# An antibody against a DUF2188 protein, one question at a time

How can an antibody grip a surface where exposed aromatic rings, backbone polar groups and charges of both signs lie close together? Greasy patches need covering, yet buried polar groups need partners to replace water. This is the problem posed by the strands and loops of our target, a DUF2188 domain-containing protein from an unclassified Sphingomonas.

Target sequence: MGQALYYVVSDDGRWKVRHSGADYPYLTRPMALSAAIDAAHSSGSRGHEAEVLVQDEGGAWHTEWAYGRDPYPPED

The binder is an antibody Fv, with heavy (HC) and light (LC) chains numbered sequentially along each.

Starting design: VH: EVQLVESGGGLVQPGGSLRLSCAASGYTFSDYKINWVRQAPGKGLEWMGWINTDTGTPIYADSVKGRFTFSLDTSKSTAYLQMNSLRAEDTAVYYCARGDFGLYLSYWGQGTLVTVSS VL: DIQMTQSPSSLSASVGDRVTITCKASQNIKMLLAWYQQKPGKAPKALIYSANTLQSGVPYRFSGSGSGTDFTLTISSLQPEDFATYYCQQLFSVPRTFGQGTKVEIK

Predicted structure:
Amino acid sequence: MGQALYYVVSDDGRWKVRHSGADYPYLTRPMALSAAIDAAHSSGSRGHEAEVLVQDEGGAWHTEWAYGRDPYPPED
Amino acid sequence: EVQLVESGGGLVQPGGSLRLSCAASGYTFSDYKINWVRQAPGKGLEWMGWINTDTGTPIYADSVKGRFTFSLDTSKSTAYLQMNSLRAEDTAVYYCARGDFGLYLSYWGQGTLVTVSS
Amino acid sequence: DIQMTQSPSSLSASVGDRVTITCKASQNIKMLLAWYQQKPGKAPKALIYSANTLQSGVPYRFSGSGSGTDFTLTISSLQPEDFATYYCQQLFSVPRTFGQGTKVEIK
């Protein structure tokens, strides 16, 4: 089992979760983030190294949630 | 079809200024960032920064910060690169490229040559 | 800044050979890496993004692998049209740095 990376991406107010080259659209950032964390948790439960990645305003990617590092469901 | 076309390159003396254009077509311009990349003759690729085509907000690499400015004319689906205080080391082919979701540069123009020489 | 180091700087190979190009990041970039092909006098062309996802229209003889700091572009059976310079680029952080390039010559 390898890495399972979920990218929360924005194209001018449209939000998507990108995983393995496929896009899944969402209306808002919180909805996309929640969906990405749910998917990453499912992948981690099956043995993948699963993470959710987001970009900050400066364009750098950060791990927002990682299986085994962060609680599920997320606090806050 | 997605297309990016650079223009405005040419011969400029050191200390001079030049404005490059990047005309985009075949997609919704505001959906993707426009990146600028240059390549000095016989050298590799250097990322210069991007402009957010929805907000107009630029991000610059340190090498060009302060001398170069990115801007837009969204009514023409066009990005601009204003270059000031040009030096010989700025001699390069200048490309614009569409950035897809911060994951890669999906489409590139054919480039425009800027030569800075006395 | 994240430095990207490609190996080798150049190589010569015969048509039909398996060619492997590596790219090493100075720090962990997850899988936020793209590969580009540039033929002489032409603009770069995207081949692979997210380390291993093939861009639409790119022949299946091209593949990418790796994560973290070590990445590989493989051409399974080199063709005459694959004579080019190949660049990796990290997209984990700003600036979005490129590797120095690998020149592939046919022969």

Every structure here is a model, and every effect on binding comes from calculation, not experiment. Each candidate is compared with the baseline, the best design so far. Binder residues carry HC or LC; all others belong to the target.

## 1. HC F101I

Problem: What happens when isoleucine replaces phenylalanine in CDR-H3?

Solution: The candidate is predicted to bind far worse. HC Phe101 lies against Val9, Asp11, Lys16 and Arg18, and its backbone hydrogen-bonds to Gln55. With isoleucine, no reliable pose emerges, so hydrophobicity alone seems insufficient on this partly charged patch.

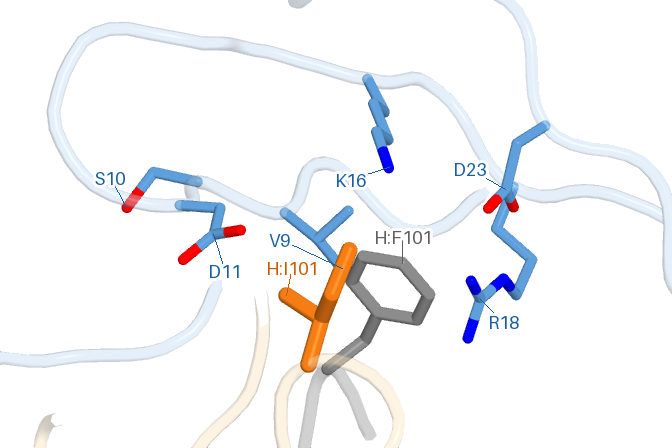
HC F101I near Val9, Asp11, Lys16 and Arg18, with the old side chain gray, the new one orange and target residues blue. Throughout, dashed lines are the polar contacts of just the one model drawn; a bond that most other predictions lack is treated as absent in the text.

## 2. LC L32Y

Problem: How does tyrosine fare in place of this CDR-L1 leucine?

Solution: Predicted affinity decreases sharply. LC Leu32 rests on the rings of Tyr7 and Trp61, whereas the tyrosine variant cannot be placed with confidence. Its bulk or its hydroxyl could be responsible.

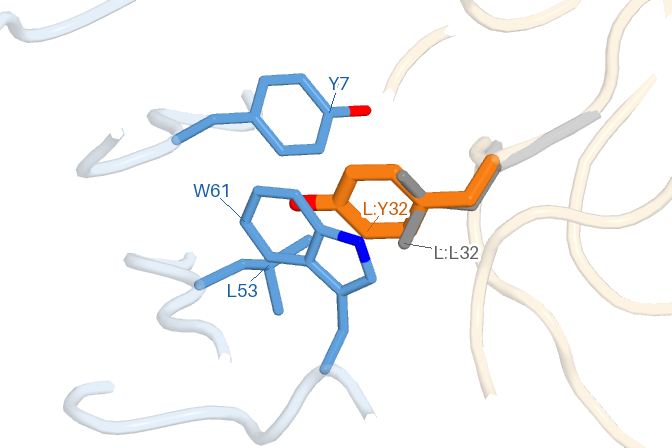
LC L32Y overlaid on the baseline pose, beside Tyr7, Leu53 and Trp61.

## 3. LC L32F

Problem: What about phenylalanine, the same ring without the hydroxyl?

Solution: This also ranks far lower, with an uncertain pose. The hydroxyl therefore cannot be the whole explanation; a rigid ring probably fits poorly against Tyr7 and Trp61.

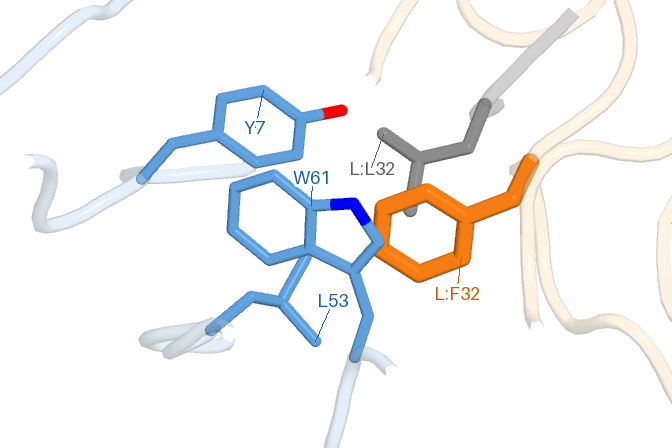
LC L32F with Tyr7, Leu53 and Trp61.

## 4. HC G102M

Problem: What follows from giving this CDR-H3 glycine a methionine side chain?

Solution: The mutation is expected to reduce affinity greatly. HC Gly102 hydrogen-bonds to Trp61 through its backbone, and the variant has no dependable pose. That close approach may leave no room for methionine, or require glycine's conformational freedom.

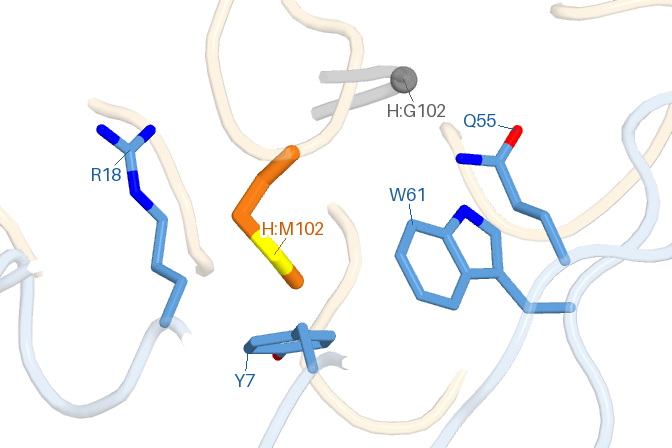
HC G102M laid onto the baseline pose, among Tyr7, Arg18, Gln55 and Trp61.

## 5. HC F101R + LC L32Y + LC F92M

Problem: How do three mutations across CDR-H3, CDR-L1 and CDR-L3 behave together?

Solution: Predicted binding is much reduced, and the pose is unresolved. Arginine puts positive charge where HC Phe101 meets Lys16 and Arg18, while methionine removes the LC Phe92 ring from Trp61. Since LC L32Y is already damaging alone, we cannot judge the other two.

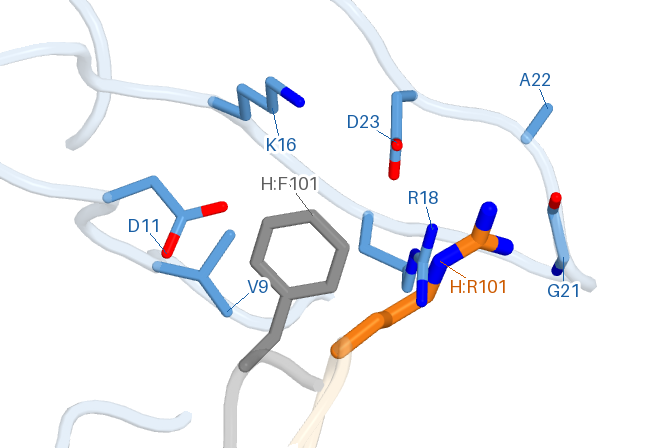
HC F101R superimposed on the baseline pose, near Val9, Asp11, Lys16 and Arg18.

## 6. LC R96E

Problem: What does reversing a charge in CDR-L3 do?

Solution: The candidate ranks lower. LC Arg96 donates hydrogen bonds to Gln55 and the Gly59 backbone. Glutamate is shorter and cannot donate them, which may explain why no convincing pose forms.

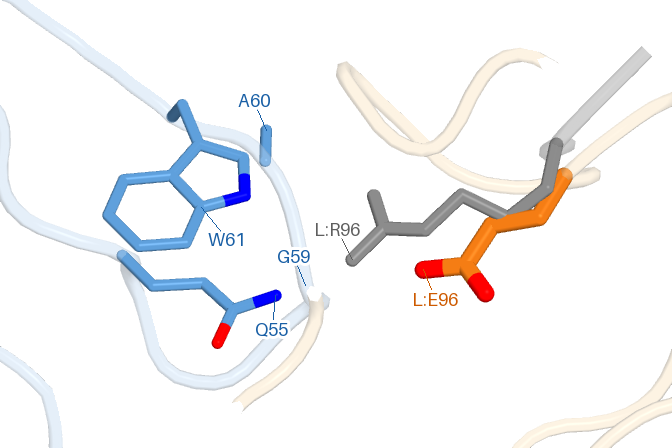
LC R96E beside Gln55, Gly59, Ala60 and Trp61.

## 7. HC D54G

Problem: What if this CDR-H2 aspartate gives way to glycine?

Solution: Predicted affinity falls steeply, and the pose becomes uncertain. HC Asp54 touches Asp12, so removing a like charge might have helped. The contacts do not explain the result; glycine may loosen the loop.

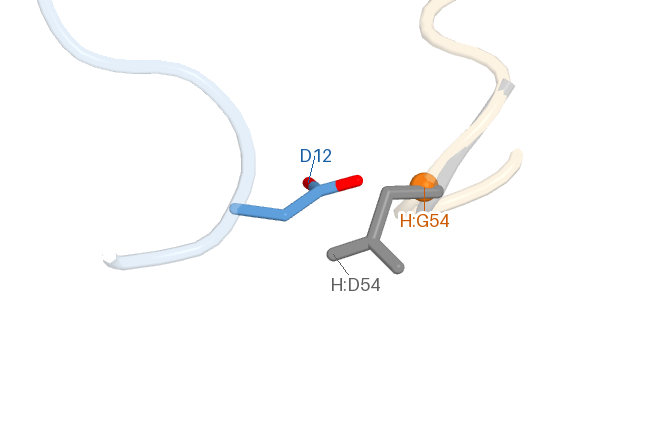
HC D54G next to Asp12.

## 8. LC S50P

Problem: How does proline do at this CDR-L2 position?

Solution: It is predicted to bind much worse, with no trustworthy pose. LC Ser50 only grazes Tyr7, so there is little contact to lose. Proline restricts the backbone and removes its NH, perhaps distorting the loop.

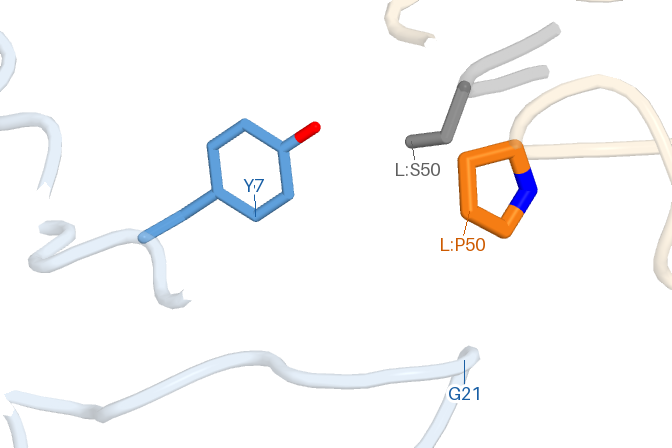
LC S50P near Tyr7 and Gly21.

## 9. HC D54H + HC L103M + LC M31V

Problem: What results from changing CDR-H2, CDR-H3 and CDR-L1 at once?

Solution: The combination ranks far lower and yields no reliable pose. It replaces HC Asp54 beside Asp12, HC Leu103 against Tyr7, Arg18 and Trp61, and LC Met31 against Leu5. The two hydrophobic swaps keep the chemistry but alter the shape, though no single mutation can be blamed.

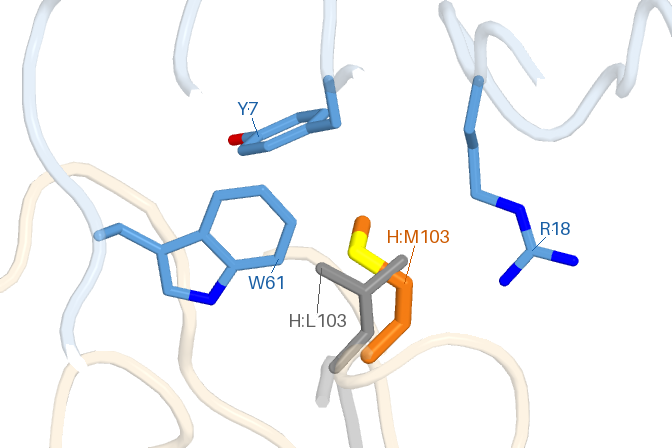
HC L103M with Tyr7, Arg18 and Trp61.

## 10. LC L32I

Problem: What happens when this CDR-L1 leucine becomes its isomer?

Solution: Predicted affinity increases greatly, and this becomes the baseline. LC Ile32 still rests on Tyr7 and Trp61. Elsewhere, HC Trp50 gains contact with Gly58, LC Lys30 reaches Leu53, and HC Asp100 forms a salt bridge with Arg18. Branching nearer the backbone may seat the whole interface better, without the bulk of a ring.

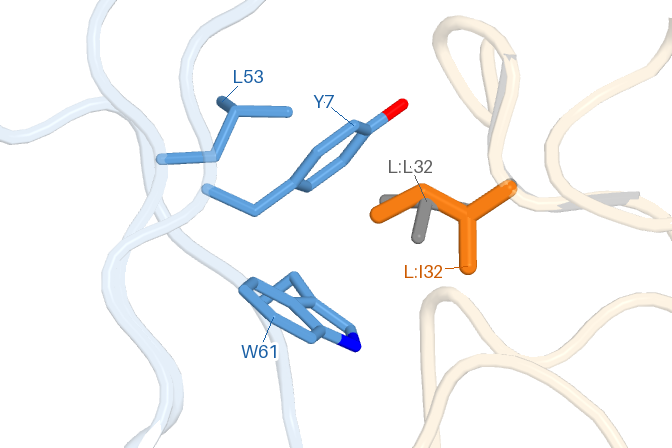
LC L32I with Tyr7, Leu53 and Trp61.

## 11. HC D31S

Problem: What does neutralizing this CDR-H1 aspartate do?

Solution: Predicted binding is essentially unchanged, so the baseline stays. HC Asp31 sits near the like charges of Asp11 and Asp12, but also salt-bridges to Arg14 and makes a backbone hydrogen bond to Asp12. Serine merely brushes the two aspartates, and the HC Asp100 salt bridge and HC Asp54 packing disappear. Relief from repulsion plausibly offsets the lost contacts.

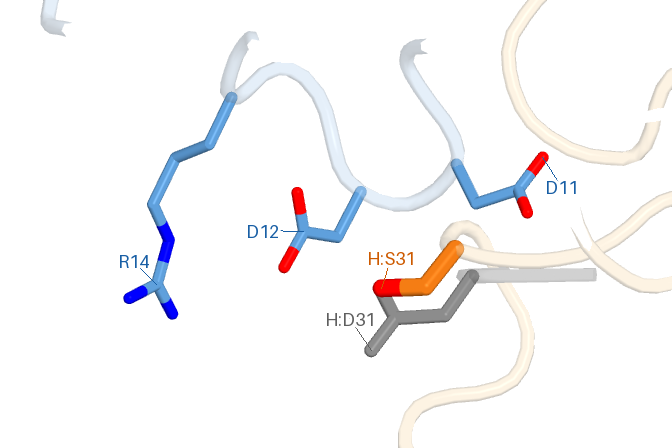
HC D31S near Asp11, Asp12 and Arg14.

## 12. LC T53I

Problem: How does isoleucine compare with threonine in CDR-L2?

Solution: The candidate is predicted to bind better and is carried forward. LC Thr53 hardly reaches Gly21, whereas isoleucine lies against both Ser20 and Gly21. The larger nonpolar side chain probably covers this target loop more fully.

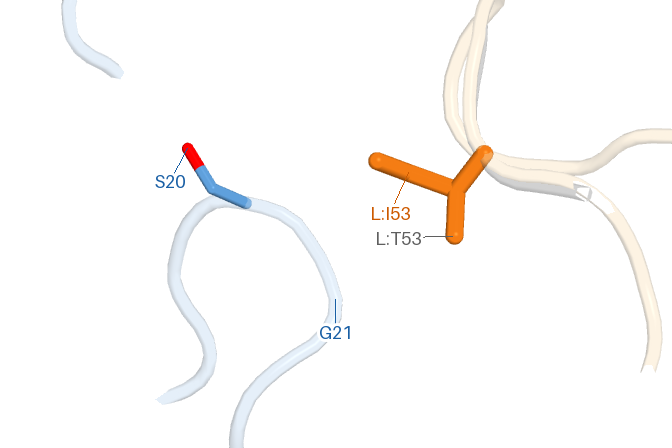
LC T53I beside Ser20 and Gly21.

## 13. HC D31S + HC T57K + HC F101T

Problem: What comes of one mutation in each heavy-chain CDR?

Solution: Predicted binding is improved, and all three enter the baseline. HC Ser31 touches Asp12 without aspartate's repulsion. HC position 57 makes no lasting target contact before or after. HC Thr101 gives up contact with Ser10 but retains Val9, Asp11, Arg18 and the backbone bond to Gln55, and adds a hydrogen bond to Arg18.

HC Tyr32 gains hydrogen bonds to Asp11 and the Asp12 backbone, while the HC Asp100 salt bridge and LC Arg96 packing on Gly59 are lost. Threonine's hydroxyl may supply what isoleucine lacks at HC position 101, but the credit belongs to the set.

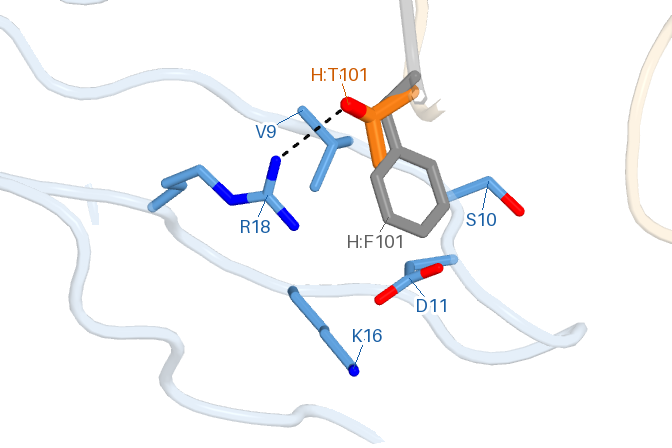
HC F101T among Val9, Ser10, Asp11, Lys16 and Arg18.

## 14. LC Y49L

Problem: What happens when this framework tyrosine becomes leucine?

Solution: The mutation is expected to reduce affinity severely, and the pose is unreliable. LC Tyr49 only skims Arg18 and Gly21, too little to explain the drop. Its ring may instead support neighboring binder loops.

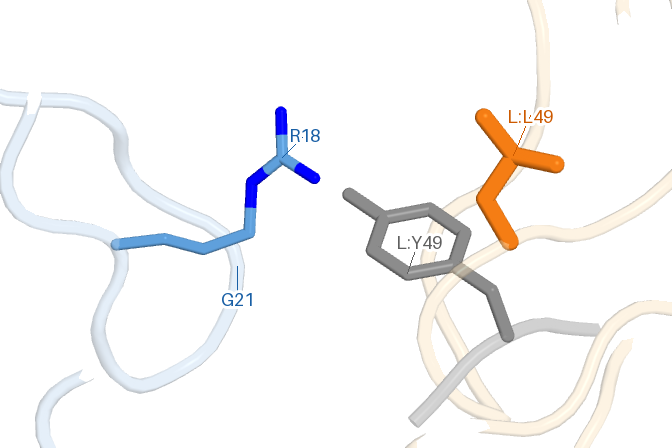
LC Y49L near Arg18 and Gly21.

## 15. LC K30R + LC F92Y + LC V94I

Problem: How do three conservative mutations in CDR-L1 and CDR-L3 add up?

Solution: The candidate ranks far lower. LC Arg30 keeps the Glu51 salt bridge and hydrogen-bonds to Thr63, but loses lysine's contact with Leu53. LC Tyr92 preserves the packing and backbone bond with Trp61. LC Ile94 only grazes Gly58, Gly59 and Ala60, where valine rests on Gly59.

Although the HC Asp100 salt bridge returns, HC Tyr32 loses its hold on Asp12 and LC Arg96 its bond to Gln55. Three larger side chains may jointly nudge the binder out of place.

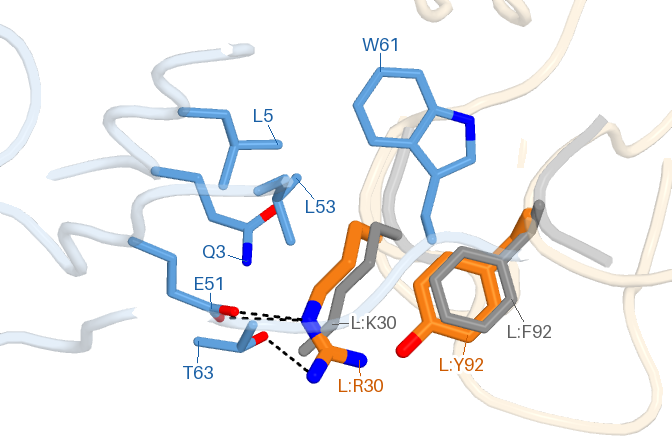
LC K30R + LC F92Y near Glu51, Leu53, Trp61 and Thr63.

## 16. LC Y49I + LC F92G + LC R96L

Problem: What follows from smaller side chains at one framework and two CDR-L3 positions?

Solution: Predicted affinity decreases heavily, with no credible pose. The mutations remove the LC Tyr49 ring, the LC Phe92 ring covering Trp61, and the LC Arg96 donors for Gln55 and Gly59. Each loss could matter, but their effects are inseparable here.

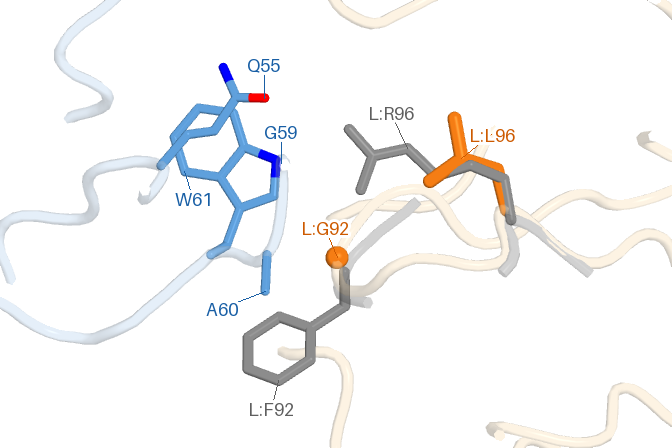
LC F92G + LC R96L overlaid on the baseline pose, beside Gln55, Gly59, Ala60 and Trp61.

## What does this target want?

The best design is candidate 13, carrying HC D31S + HC T57K + HC F101T + LC L32I + LC T53I. It has a confidently modelled interface and is predicted to bind far better than the start.

Final design: VH: EVQLVESGGGLVQPGGSLRLSCAASGYTFSSYKINWVRQAPGKGLEWMGWINTDTGKPIYADSVKGRFTFSLDTSKSTAYLQMNSLRAEDTAVYYCARGDTGLYLSYWGQGTLVTVSS VL: DIQMTQSPSSLSASVGDRVTITCKASQNIKMILAWYQQKPGKAPKALIYSANILQSGVPYRFSGSGSGTDFTLTISSLQPEDFATYYCQQLFSVPRTFGQGTKVEIK

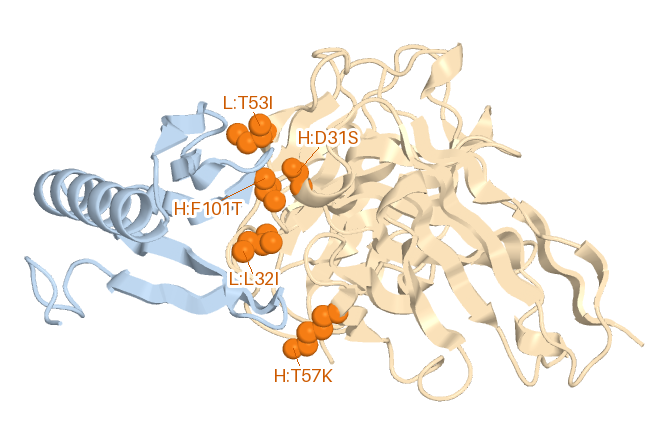
The whole final complex, with the target pale blue, the binder pale orange and side chains that differ from the start as orange spheres.

The predictions favor an interface centered on Trp61 and Tyr7. Aliphatic LC Ile32 and HC Leu103 cover both rings, LC Phe92 lies against Trp61, and the backbones of HC Gly102, LC Leu91 and LC Phe92 hydrogen-bond to it. Nonpolar contacts extend outward, with LC Met31 on Leu5, LC Ile53 on Ser20 and Gly21, and HC Trp50 and LC Val94 on Gly59.

Around that center, the models favor matched polar partners: LC Arg96 for Gln55 and Gly59, LC Lys30 for Glu51, and HC Tyr32 for Asp11 and Asp12. Small hydroxyl side chains at HC positions 31 and 101 are supported as part of a combination.

The predictions argue against rings at LC position 32, methionine at HC position 102, isoleucine at HC position 101, glutamate at LC position 96 and proline at LC position 50. They also favor keeping LC Tyr49 and HC Asp54, whose modest contacts understate the predicted cost of replacing them.